Q: The target is a YCII-related domain-containing protein from Tremellales, possibly a single domain of it, and the binder is a 74-residue minibinder.

Target: MAARQASKLFYAYLPDANNVLARRYEVRPTHLKRAEDDKKAGILEFGRGYLPPANSPLWTSADLPPGAKPIAGSLMIFRMNTIEEVWARIKDDVYWTEGIWDKEKGDVKEFI

Starting binder: DEDEDEDEGEEVEVELKDKNGNVLGVIIIPKSETSPELIKIAKRVSKSPNYEDPQMQQIMEDFAEAVEEAAKRR

What is the site like?

A: It is mostly beta strands, where the target's Y11, F46, Y50, L51, L75 and I77 offer a largely hydrophobic surface, along with charged R48 and K109 and the loop residue F111. Every structure here is modelled, and every effect on binding is a computed judgment of the predicted interface, with nothing measured.

Q: What does the mutation E33Y do in a binder loop?

A: The variant ranks about level with the start. Glutamate forms a salt bridge with target R48, whereas tyrosine hydrogen-bonds to target K39 and rests against F46. The new contacts may simply offset the lost one.

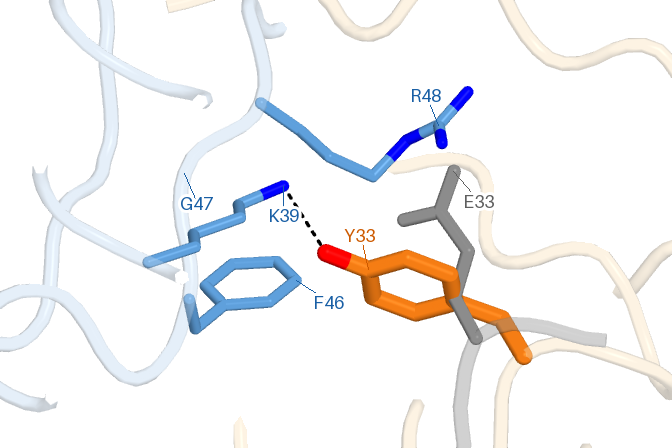
E33Y, with the old side chain gray, the new one orange, and target K39, F46 and R48 blue. Throughout, dashed lines are the polar contacts of just the one model drawn; the description keeps to bonds found in a majority of the models.

Q: And L38F, in the binder's first helix?

A: Computed binding goes down. Both side chains meet target F46. Elsewhere, binder S48, P49 and E52 reach target F111, I112 and K109 respectively, while binder D53 leaves K109. The larger ring may nudge the binder into a poorer fit, so leucine stays.

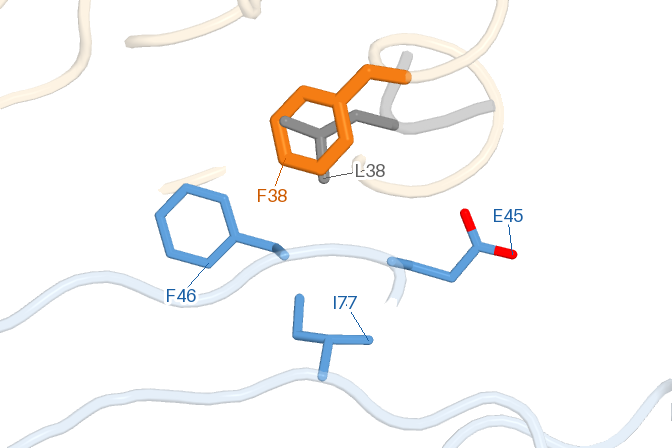
L38F beside target E45, F46 and I77.

Q: What about E4A, in the binder's acidic N-terminal loop?

A: The ranking hardly moves. A backbone hydrogen bond to target R28 disappears, and alanine only grazes target R48, which suggests that the bond contributes little.

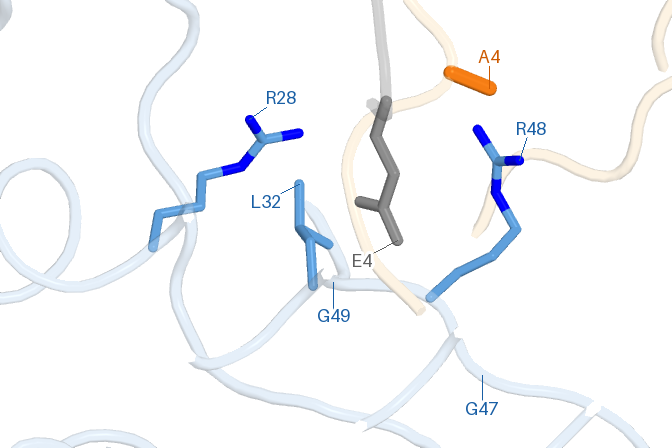
E4A with target R28, L32 and R48.

Q: How does F63R fare in the binder's second helix?

A: It ranks lower. Phenylalanine lies against target F46, L75 and I77, but arginine finds no lasting partner. The binder shifts, and among other changes its I41 loses target L9 and E45. A charged group is probably a poor substitute for a ring on this nonpolar patch.

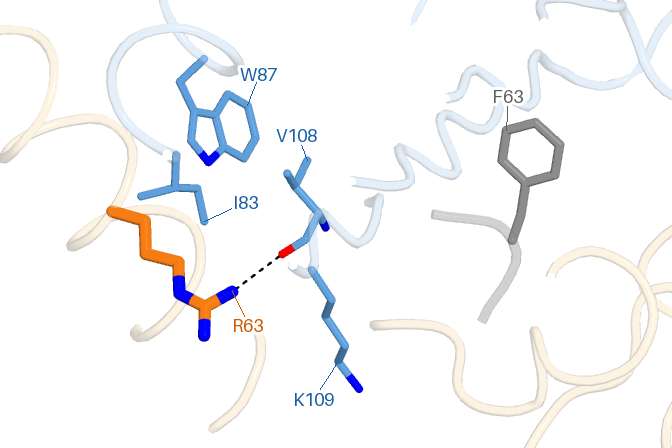
F63R, with the old binder overlaid on the new pose, and target I83, W87, V108 and K109.

Q: What happens with M56I, in the same helix?

A: Computed binding is essentially unchanged. Isoleucine keeps methionine's contacts with target Y11 and Y13 and adds D107, while binder D53 loses its packing against target K109. In this setting, either hydrophobic side chain seems adequate.

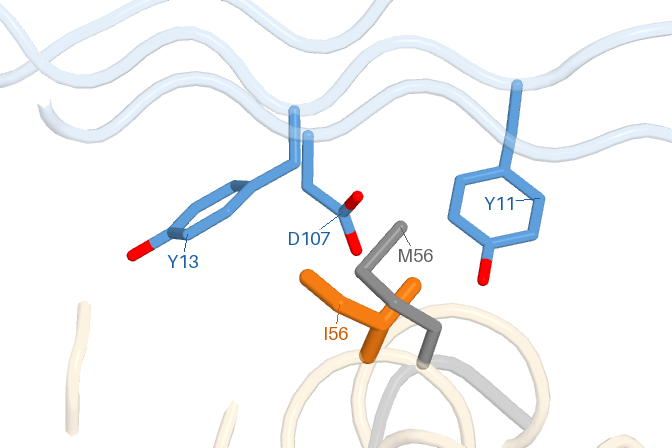
M56I near target Y11, Y13 and D107.

Q: And E33D+R44T, pairing a loop mutation with one in the first helix?

A: The pair ranks about the same, so the start remains the working design. Aspartate preserves the salt bridge to target R48. Threonine gives up arginine's contacts with target L9 and I112, but also removes a positive charge near target R79, which now pairs with binder E37. These effects may cancel, though neither mutation is tested alone.

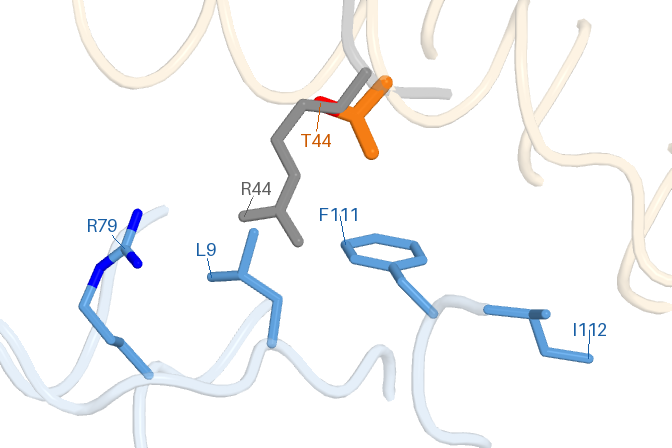
R44T with target L9, R79, F111 and I112.

Q: What does V26I do in the binder's second strand?

A: It ranks higher and becomes the working design. Both residues make a backbone-to-backbone hydrogen bond with target L51, and both are beta-branched, a shape that suits strands. Elsewhere, binder R44 loses its contact with target L9 and its closeness to the like-charged R79. Less repulsion might help, but the contacts at position 26 don't explain the gain.

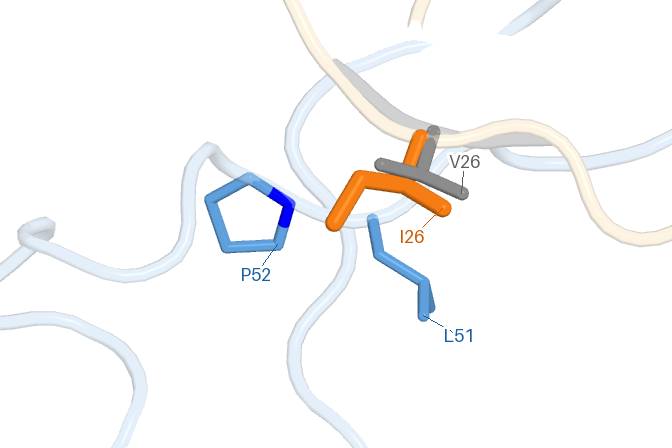
V26I beside target L51 and P52.

Q: Back in the loop, what about E33Q?

A: Computed binding holds steady. Neutral glutamine loses the salt bridge and only brushes target F46 and R48. Together with the tyrosine and aspartate variants, this suggests that the bridge is dispensable.

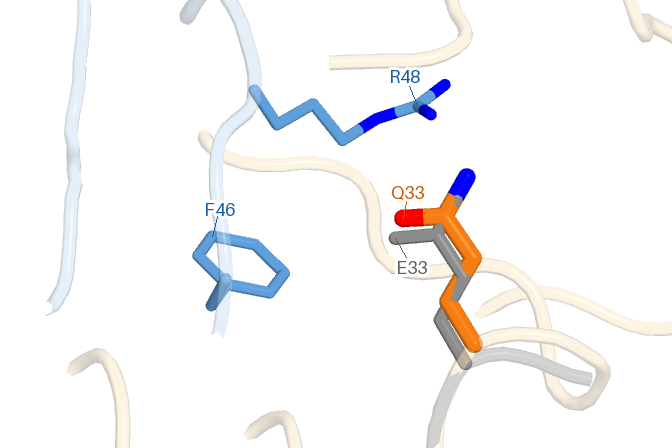
E33Q with target F46 and R48.

Q: How does M56I fare with V26I in place?

A: It ranks level with the working design, and methionine stays. Here M56 touches target Y11, Y13, D107, V108 and K109. Isoleucine retains only Y11, while binder Y51 gains a contact with target F111 that may compensate.

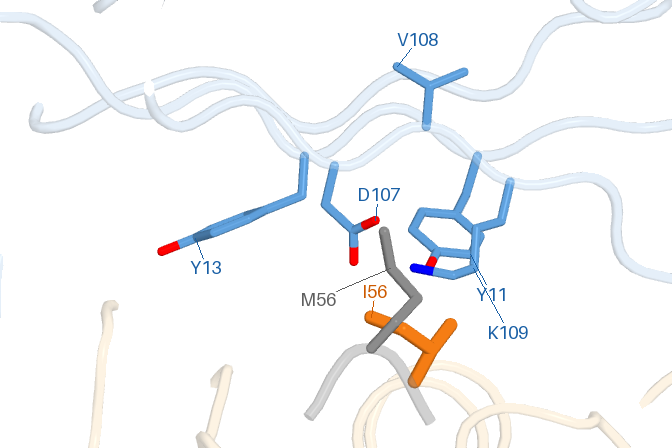
M56I with target Y11, Y13, D107, V108 and K109.

Q: What about I26L+I41F, in the second strand and first helix?

A: This variant ranks lower. Leucine keeps the backbone bond to target L51 and also packs against it. Phenylalanine keeps target L9, I77 and F111, trading E45 for Y11. Leucine's weaker strand preference or the ring's bulk could be responsible, but the two cannot be separated.

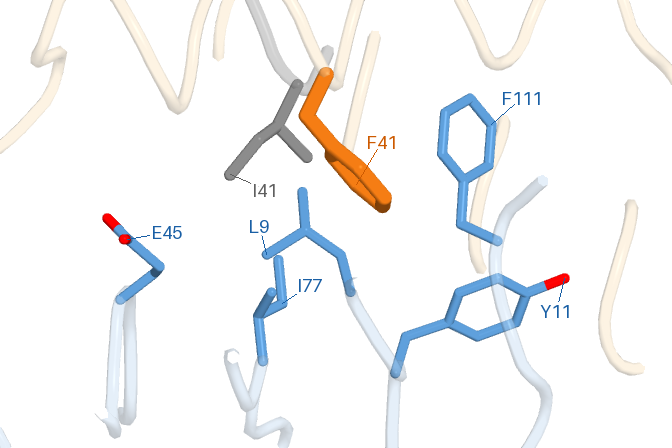
I41F among target L9, Y11, E45, I77 and F111.

Q: And D53N, in the loop between the binder's helices?

A: There is no clear change in computed binding. Aspartate forms a salt bridge with target K109 but sits near the negative D107. Asparagine instead hydrogen-bonds to D107, so an attraction and a repulsion vanish together, plausibly an even trade.

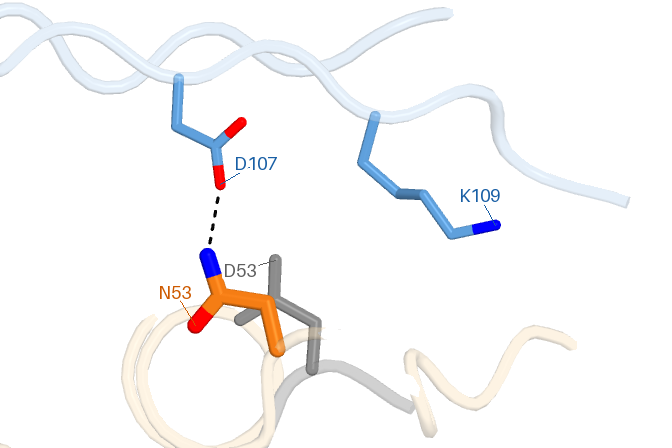
D53N near target D107 and K109.

Q: What does I27L do in the second strand?

A: Computed binding goes up, and I27L joins V26I in the working design. Isoleucine rests on target L75, while leucine makes only glancing contact with F46, R48, Y50 and L75. Farther away, binder R44 gains target F111 and binder S48 gains target I112. The local contacts offer no clear reason, though the binder may settle better as a whole.

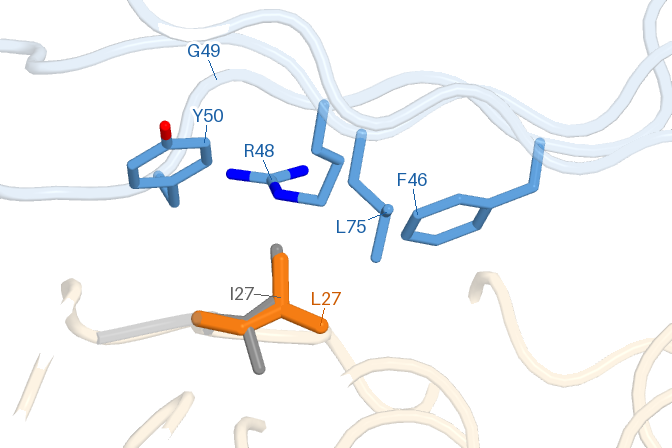
I27L with target F46, R48, Y50 and L75.

Q: And L24F, earlier in that strand?

A: It ranks about the same and is not kept. Leucine skims target Y13, Y50 and P53, whereas the ring sits against both tyrosines. Binder L16 and L27 gain target L75 as binder F63 loses it, so packing may be redistributed more than improved.

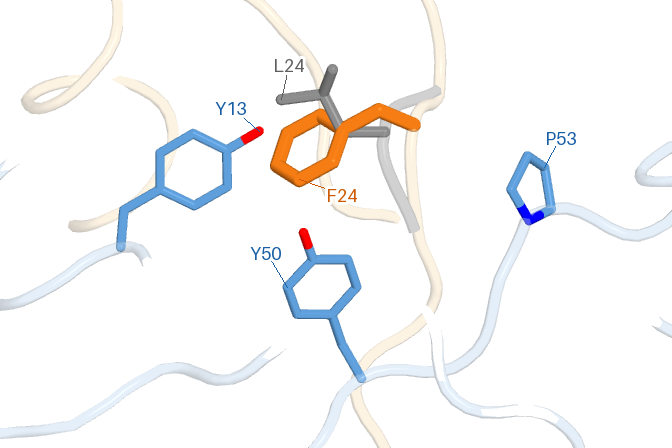
L24F beside target Y13, Y50 and P53.

Q: What about I29A+M56Y, in the second strand and second helix?

A: Computed binding stays about where it is, and neither mutation is kept. Alanine loses isoleucine's contact with target F46, and tyrosine holds only target Y11 and K109 from methionine's broader set. New contacts, including binder I59 with target Y11, may make up the difference.

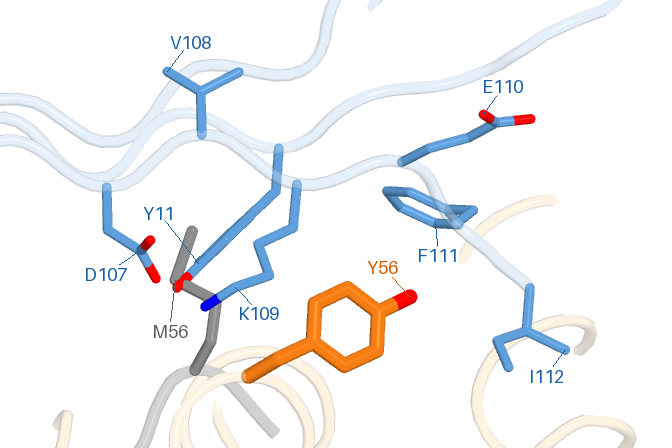
M56Y with target Y11, D107, K109 and F111.

Q: How does D1S+S48N do, at the N-terminus and in the loop after the first helix?

A: It ranks higher, and both mutations enter the working design. Position 1 has no persistent target contact before or after, and asparagine loses serine's contact with target I112. Binder R44 moves from target F111 to I112, binder M56 gains F111 and loses Y13, and binder I59 gains Y11. The benefit looks indirect and cannot be assigned to either mutation.

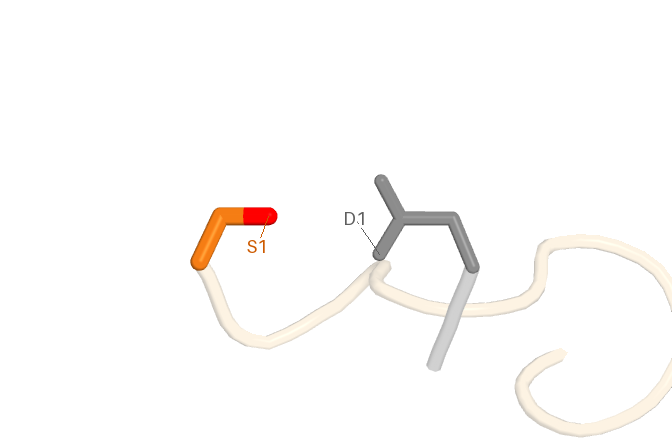
D1S, with the old binder overlaid on the new pose and no target residue near enough to draw.

Q: What does M56I do in this working design?

A: Computed binding goes down sharply. Methionine now spans target Y11, K109 and F111, whereas isoleucine touches Y11, Y13 and D107. Binder D53 also loses its packing and salt bridge with target K109, and binder I59 leaves target Y11. Since the same mutation is neutral in earlier designs, this arrangement seems to depend on methionine's flexible reach toward F111 in a way that they do not.

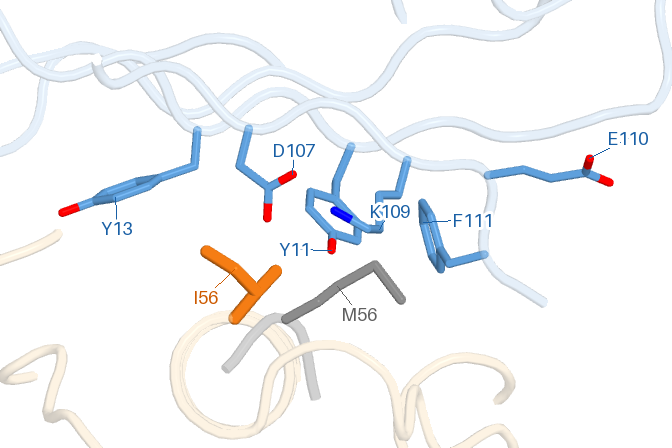
M56I among target Y11, Y13, D107, K109 and F111.

Q: Which design ranks highest overall?

A: The one carrying D1S+V26I+I27L+S48N, which ranks far higher than the start and has a confidently predicted interface.

Final binder: SEDEDEDEGEEVEVELKDKNGNVLGILIIPKSETSPELIKIAKRVSKNPNYEDPQMQQIMEDFAEAVEEAAKRR

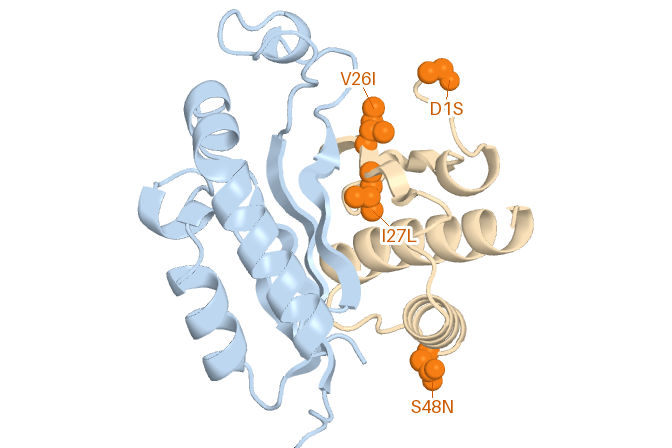
The final complex, with the target pale blue, the binder pale orange, and side chains that differ from the start as orange spheres.

Q: What does this target want from a binder?

A: The predictions favor a binder strand that hydrogen-bonds through its backbone, from position 26 to target L51 and from 28 to target R48. Isoleucine is preferred over valine at 26, and leucine over isoleucine at 27.

They also favor hydrophobic helix faces over the target's strands. Binder L38 meets target F46, binder I41 meets L9 and F111, and binder F63 covers F46, L75 and I77. Binder M56, I59 and M60 gather around target Y11, with long, flexible methionine favored over isoleucine at 56 once it reaches F111. Binder S1 and N48 are favored as a pair, despite having no steady contacts of their own.

The salt bridges from binder E33 and D53 appear replaceable where tested, and extra aromatic contact at 24 brings no predicted gain. The predictions argue against arginine at 63, phenylalanine at 38 and the pair I26L+I41F, and against assuming that a mutation tolerated in one design will be tolerated in the next.